# Substitutions in a minibinder against a colicin D immunity domain protein

The target was a colicin D immunity protein domain-containing protein from Pseudomonas.

Target sequence: MNNYEKETRLLVELIDLVESVPYDPLRFAKYIYAKRLDECIYQYEDKQLSEAFDLLGGMSAGEEFFYSKDEALQILNNCLSALKNKVKP

Starting binder: PENMSPEARQKEMRRLWREARTLARKILGNEEAAPDYVFEEYDKFRAAGLGAEELVEYFKKLV

Structure prediction before any mutation:
Amino acid sequence: MNNYEKETRLLVELIDLVESVPYDPLRFAKYIYAKRLDECIYQYEDKQLSEAFDLLGGMSAGEEFFYSKDEALQILNNCLSALKNKVKP
Amino acid sequence: PENMSPEARQKEMRRLWREARTLARKILGNEEAAPDYVFEEYDKFRAAGLGAEELVEYFKKLV
């Protein structure tokens, strides 16, 4: 699986997770924080994915850093759109 | 009508976190380690009664 496919599948999984359960910023941020290591997100030349992870993972530092559900989805969808624009079928 | 004070504060906190992360990358020379470093240092600052503003100023001195 190429890098574009790996990044895209991960973003789709995260969007689905946010939409499939009640939104809990802290729980989601903790998941993101651990997932960044499991998926080696810093290896990619395009920094869109690692930027999105770092923004959302920052919510684990406290309520003062929370994004709303809509804001979190916007961050994820913006990243997905940016990646799709770089690879045109 | 907007909730100007709490919303504006939250946006500023998110901006400060982004800045701290960027500075941590420069301090460490390691993107992967930067989030852990920021989190650990922020915990120390909060324990001392300080916040994200003070953390960012501290990191600026280290760069």

Every structure and binding outcome that follows came from computation, and none was measured.

## 1. P35H and D36W

We begin with P35H and D36W, for which the predicted outcome was a large loss of affinity against the starting design, our first baseline. In the binder's second helix, P35 had rested against target R36, while D36 had formed a salt bridge with that arginine and hydrogen-bonded to target Y33. The variant could not be placed reliably on the target, perhaps because of the added bulk, the lost charge or both.

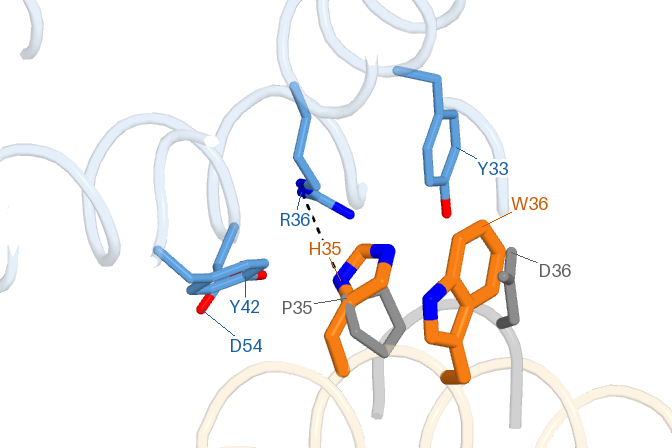
P35H and D36W, with old side chains in gray, new ones in orange and target Y33, R36, Y42 and D54 in blue. These views use one predicted model apiece and draw its polar contacts as dashes; the text goes by what most predictions agree on, which may be fewer bonds.

## 2. W17N and F39S

With W17N and F39S, the complex was predicted to form far less readily. Binder W17, in the first helix, had covered target G58, A61 and F65, and binder F39, in the second, had lain against target S60 and A61. Small residues like glycine and alanine leave room for an aromatic ring. The short polar replacements probably left that room empty, and no dependable binding arrangement emerged.

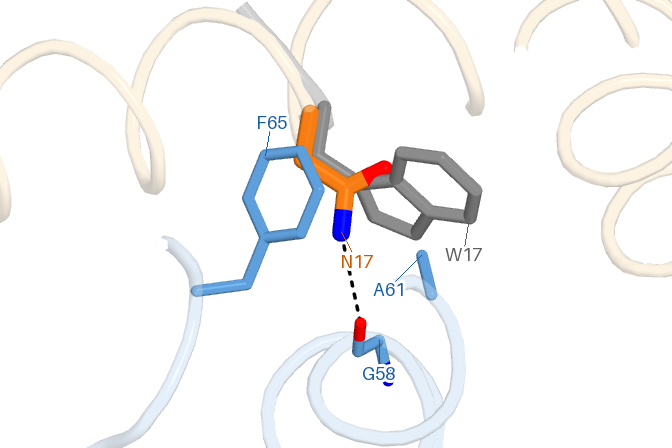
W17N beside target G58, A61 and F65.

## 3. D36Q and F39T

Next came D36Q and F39T, which gave a looser predicted binder than the baseline. Neutral Q36 gave up the salt bridge and only grazed target Y33 and R36. Binder T39 traded packing on target S60 and A61 for a hydrogen bond to Y33, and binder W17 gained one to the backbone of target D54. Those new bonds apparently fell short of replacing what was lost.

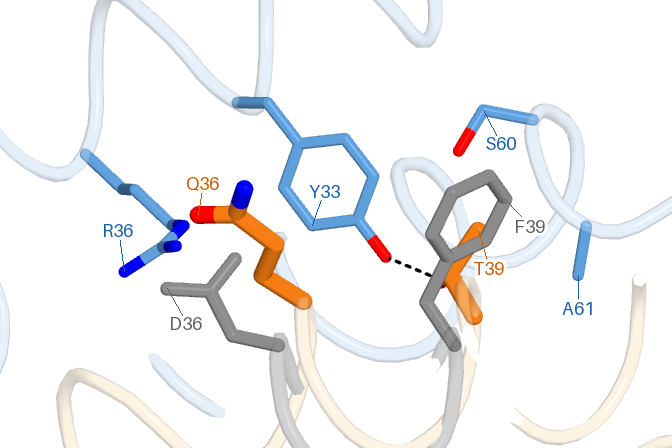
F39T and D36Q with target Y33, R36, S60 and A61.

## 4. R18E and E31D

So, R18E with E31D versus the baseline: the variant bound far more weakly in the prediction. Binder R18, in the first helix, had leaned on target L55, while E31, in the second, had touched target Y42 and paired with target K47. The variant's position was too uncertain to read contacts from. Reversing a charge near an acidic target surface may have hurt, as may shortening the side chain at 31.

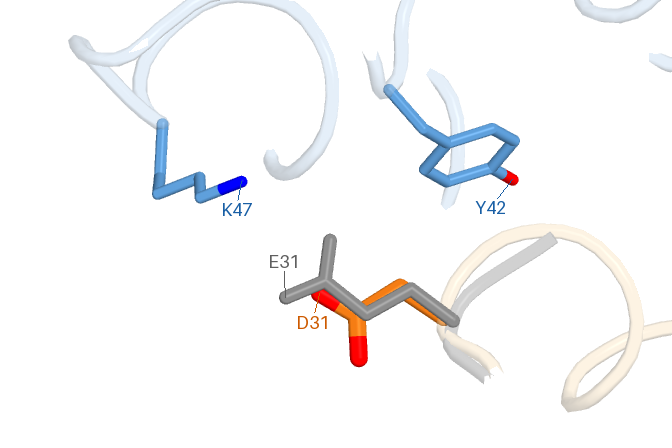
E31D near target Y42 and K47, with the variant overlaid on the baseline's pose.

## 5. R21M and Y42A

The complex with the binder bearing R21M and Y42A was expected to be much looser than the baseline's. In the first helix, binder R21 had made salt bridges to target E51 and D54. In the second, binder Y42 had packed against target A61 and F65 and hydrogen-bonded to E64. Methionine lacks the charge and alanine the ring, and either loss could explain why no convincing complex was found.

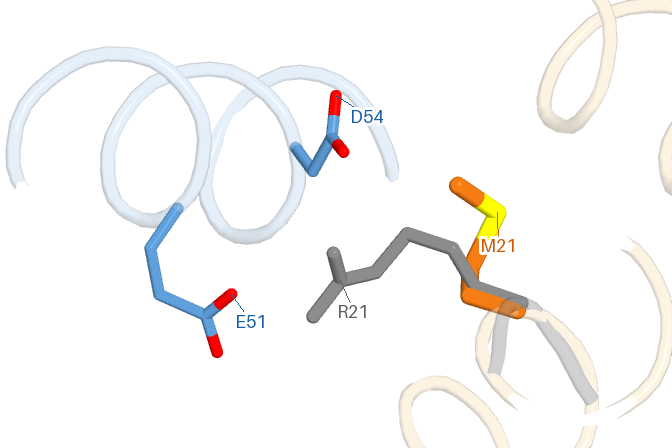
R21M near target E51 and D54, with the variant superimposed on the baseline's pose.

## 6. E31R

Computationally, the binder carrying E31R bound favorably compared with the baseline. The glutamate had formed a salt bridge with target K47. The arginine lay against that lysine despite their like charges, and hydrogen-bonded to target S50.

Elsewhere, binder F39 gained contact with target G58 and binder R46 paired with target E64, while binder D36 lost its backbone hydrogen bond to target Y33 and binder Y42 left target A61. Arginine's reach and hydrogen bonding, together with these shifts, plausibly outweighed the repulsion. E31R was carried forward into the new baseline.

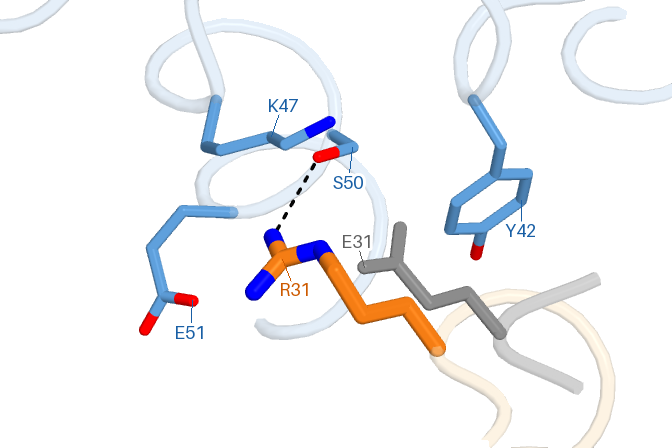
E31R among target Y42, K47, S50 and E51.

## 7. P35I

For P35I, the prediction was a steep drop in affinity. In this baseline, binder P35 only brushed target Y42 and D54, yet with isoleucine there the binder had no reliable placement. Such light contacts did not explain the result, although proline's compact ring or its constraint on the backbone may have mattered.

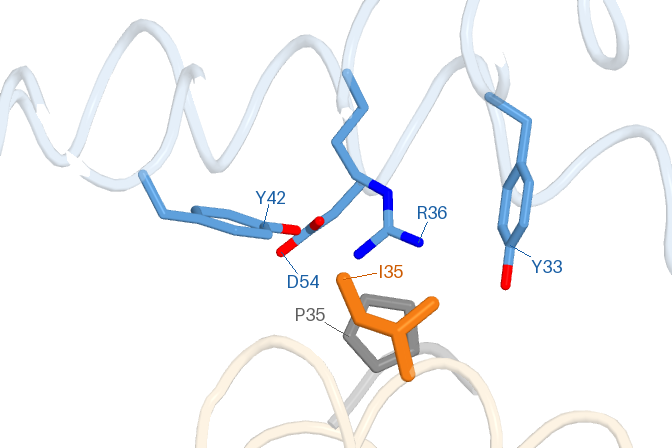
P35I with target Y33, R36, Y42 and D54.

## 8. R31H and F39M

Upon substituting R31H and F39M, the modelled complex formed less readily. Binder H31 still touched target K47 but lost the hydrogen bond to S50. Binder M39 kept target S60 and A61 while letting go of Y33 and G58. Although binder Y42 regained target A61, each replacement engaged less of the target, so either could have been responsible.

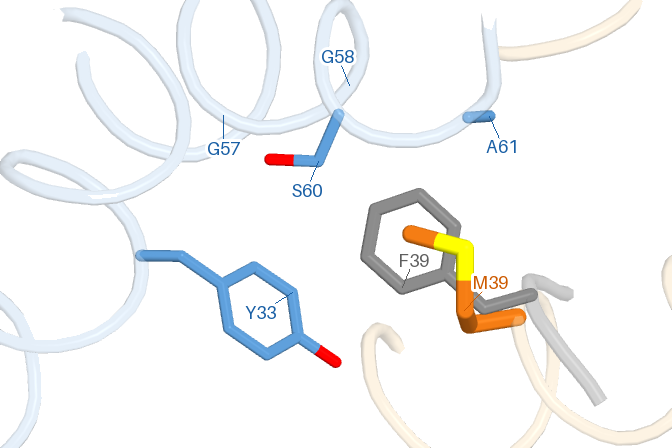
F39M beside target Y33, G57, G58, S60 and A61.

## 9. P35K and D36K

This round evaluated P35K and D36K, and the result was a far looser predicted binder than the baseline. Binder P35 had made only glancing contact, but D36 had engaged target Y33 and paired with R36. The variant found no trustworthy fit. Lysines near that arginine would probably be repelled, though replacing the proline had already been costly by itself.

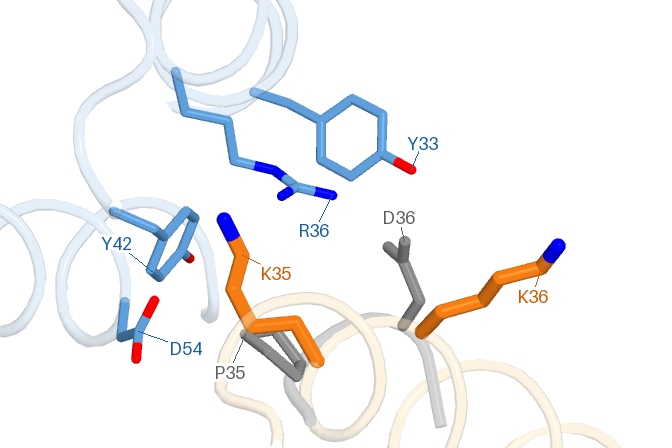
P35K and D36K overlaid on the baseline's pose, with target Y33, R36, Y42 and D54.

## 10. E2P and V38L

Now, E2P with V38L versus the baseline: the variant was predicted to bind tighter. Neither binder position, 2 in a loop or 38 in the second helix, held a steady target contact before or after.

The differences lay elsewhere. Binder R31 gained packing against target Y42 and a salt bridge to E51, and binder E32 gained contact with target L37. Meanwhile, binder R21 lost its salt bridge to target D54, and binder F39 came off target G58. The effect was presumably indirect, perhaps a small change in how the helices sat, and neither substitution could be credited alone. Both joined E31R in the baseline.

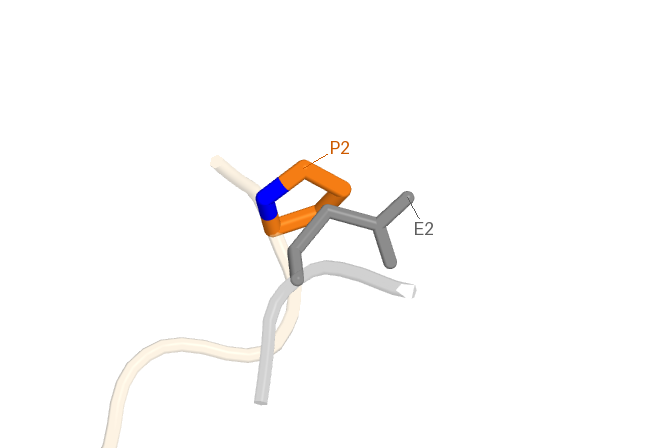
E2P, with no target residue near enough to be drawn.

## 11. E32D

For E32D, the computed outcome was a large loss of affinity. Binder E32, in the second helix, had lain against target L37 and Y42, with its backbone hydrogen-bonded to target R36. Aspartate retained only Y42. Binder R31 also lost its pairing with target E51, and binder P35 its contact with target R36, though binder R46 gained a hydrogen bond to the backbone of target A61. Since the charge was unchanged, side-chain length seemed to matter.

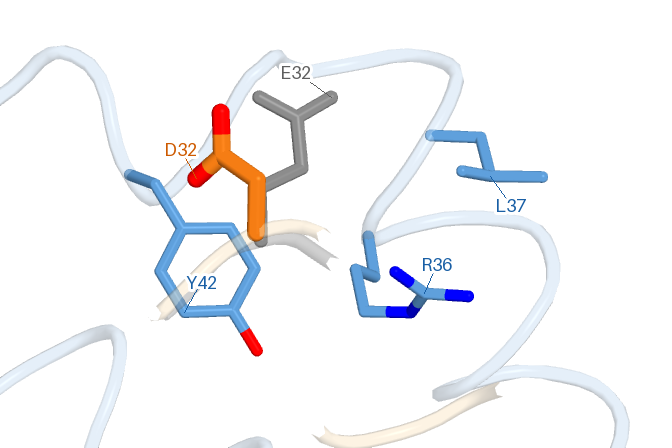
E32D beside target R36, L37 and Y42.

## 12. P35I

When P35I was tried on the updated baseline, the complex was predicted to form far less readily. Binder P35 now rested against target R36, and isoleucine again left the binding arrangement unresolved. The same result in a second background suggested that a branched side chain suited this spot poorly, or that proline itself was needed.

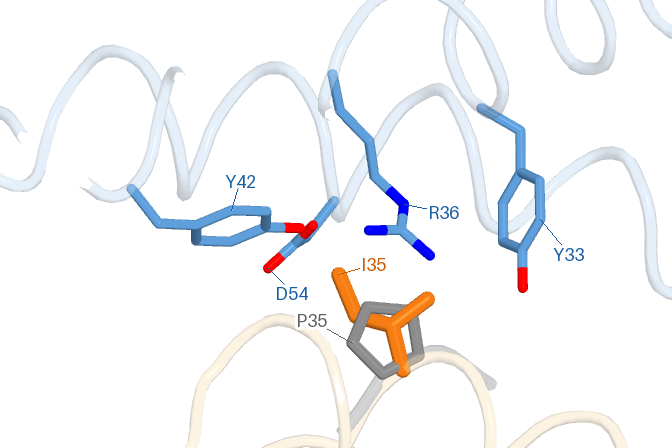
P35I superimposed on the baseline's pose, with target Y33, R36, Y42 and D54.

## 13. E32S

Then it was the turn of E32S, which made a looser predicted binder than the baseline. Like aspartate, serine kept target Y42 but lost L37 and the backbone bond to R36, while binder R46 bonded to the backbone of target A61. The penalty was smaller than with aspartate, possibly because binder R31 and P35 held on to their contacts.

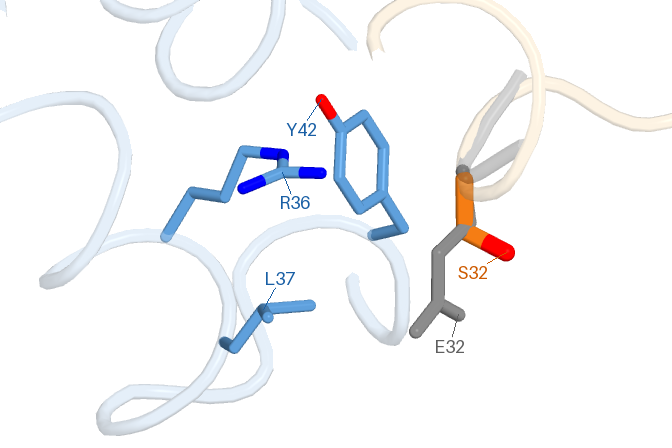
E32S with target R36, L37 and Y42.

## 14. E32F and D36M

Set against the baseline, the variant with E32F and D36M was predicted to bind much more weakly. Both binder acids had engaged target R36, E32 through its backbone and D36 through a salt bridge. With hydrophobic residues in their place, no clear docking emerged. Stripping negative charge from around that arginine was a plausible cause, as was the bulk of phenylalanine.

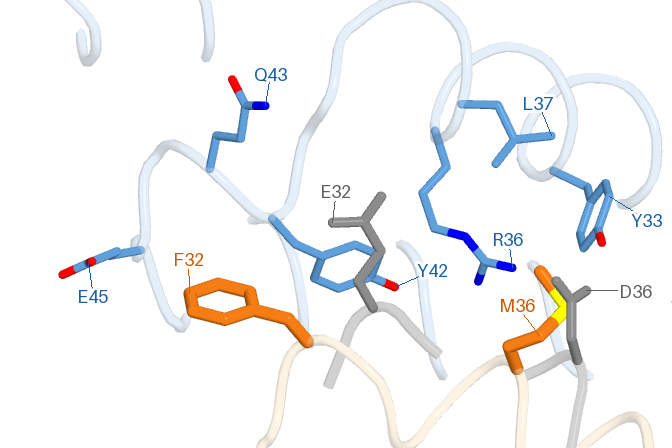
E32F and D36M among target Y33, R36, L37, Y42, Q43 and E45.

## 15. R31Y and R46Q

The complex bearing R31Y and R46Q in the binder was expected to be looser than the baseline's. Tyrosine preserved the packing against target Y42 and K47 but lost the hydrogen bond to S50 and the salt bridge to E51. Binder position 46, in the second helix, only skimmed the target around A61 with either residue. That pointed toward the polar contacts of R31, although this round did not separate the substitutions.

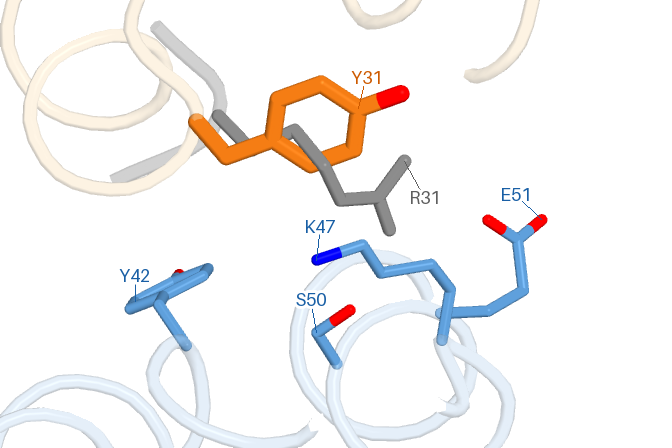
R31Y beside target Y42, K47, S50 and E51.

## 16. E32V

Computationally, the binder carrying E32V bound very unfavorably compared with the baseline. Valine touched target Y42, but the L37 contact and the backbone bond to target R36 disappeared, and binder R46 again bonded to the backbone of target A61. A short hydrophobic side chain apparently could not stand in for glutamate, and valine's modest helix propensity may have added to the cost.

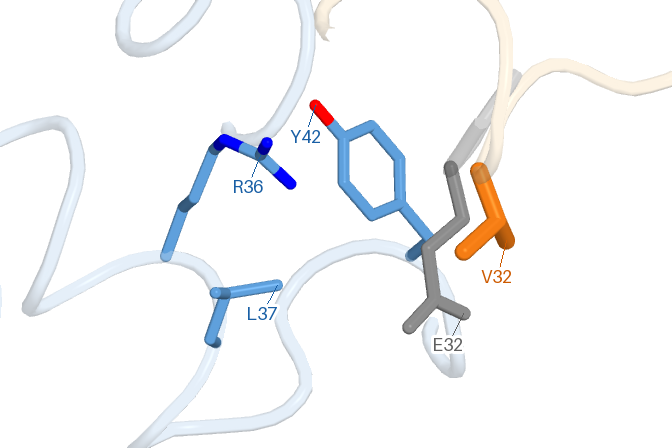
E32V near target R36, L37 and Y42.

## 17. R25L

With R25L, the predicted outcome was a sharp fall in affinity. From the first helix, binder R25 had formed salt bridges with target E51 and D54. Leucine offers acids no partner, and the variant could not be positioned with any certainty. This lone substitution suggested that the charge pairing was an anchor of the interface.

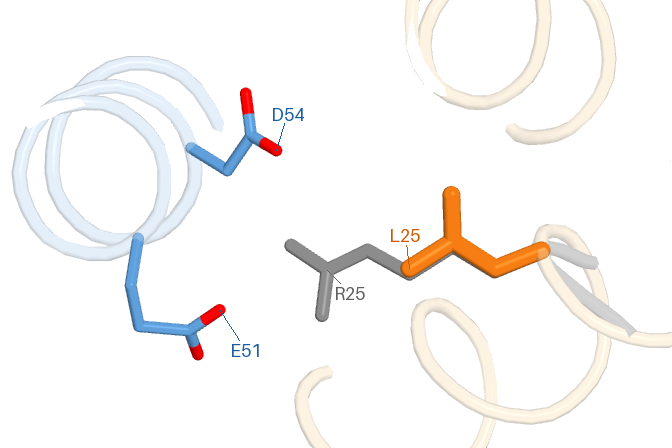
R25L near target E51 and D54, with the variant overlaid on the baseline's pose.

## 18. E32L and R46L

Upon introducing E32L and R46L, the modelled complex formed far less readily. Binder E32 had engaged target R36, L37 and Y42, whereas binder R46 had scarcely reached target A61. No reliable arrangement remained to inspect. The other results at position 32 made E32L the likelier cause, without clearing R46L.

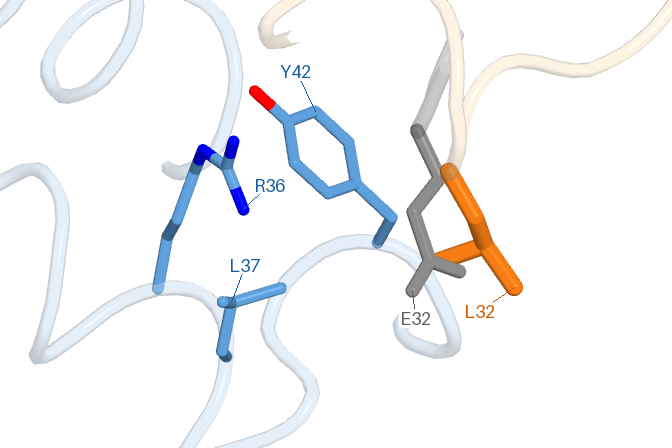
E32L beside target R36, L37 and Y42.

## 19. P35L

Here the substitution was P35L, and it gave a far looser predicted binder than the baseline. Proline had touched target R36, while leucine reached Y33 and D54 too, and binder R46 bonded to the backbone of target A61. However, binder E32 came away from target L37, and binder F39 from target S60. The larger side chain may have won its own contacts by displacing its neighbors.

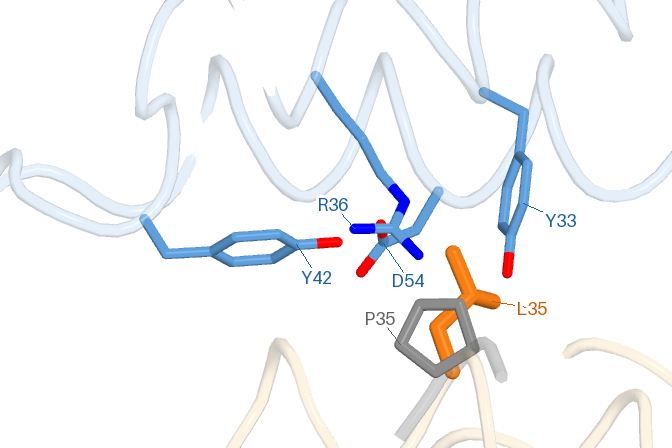
P35L among target Y33, R36, Y42 and D54.

## What this target wants from a binder

The best design overall came from round 10 and carried E2P, E31R and V38L. It was predicted to bind far better than the starting design, with a confidently modelled interface.

Final binder: PPNMSPEARQKEMRRLWREARTLARKILGNREAAPDYLFEEYDKFRAAGLGAEELVEYFKKLV

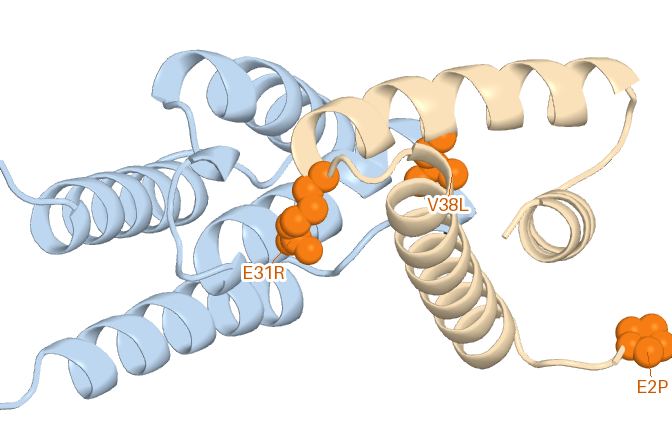
The whole final complex, with the target in pale blue, the binder in pale orange and the side chains that differ from the start as orange spheres.

The predictions favored long, positive side chains facing target E51 and D54. Single substitutions supported arginine at binder positions 25 and 31, while R21 was tested only in a pair. They also favored aromatic rings at binder 17, 39 and 42, over the target patch of G58, S60, A61 and F65, though that evidence, like the case for binder R18, came from paired substitutions. Binder Q10, M13 and R14 contacted the target stretch from E63 to E71 but were never varied.

Around target R36, the preferred binder residues were a full-length glutamate at 32, a compact proline at 35 and, judging from paired changes, an aspartate at 36. Away from the interface, binder P2 and L38 were favored together. The changes to avoid, by these predictions, were shortening E32, replacing P35 with something larger, removing the charge at 25 or 36, and trading the aromatic rings for small side chains.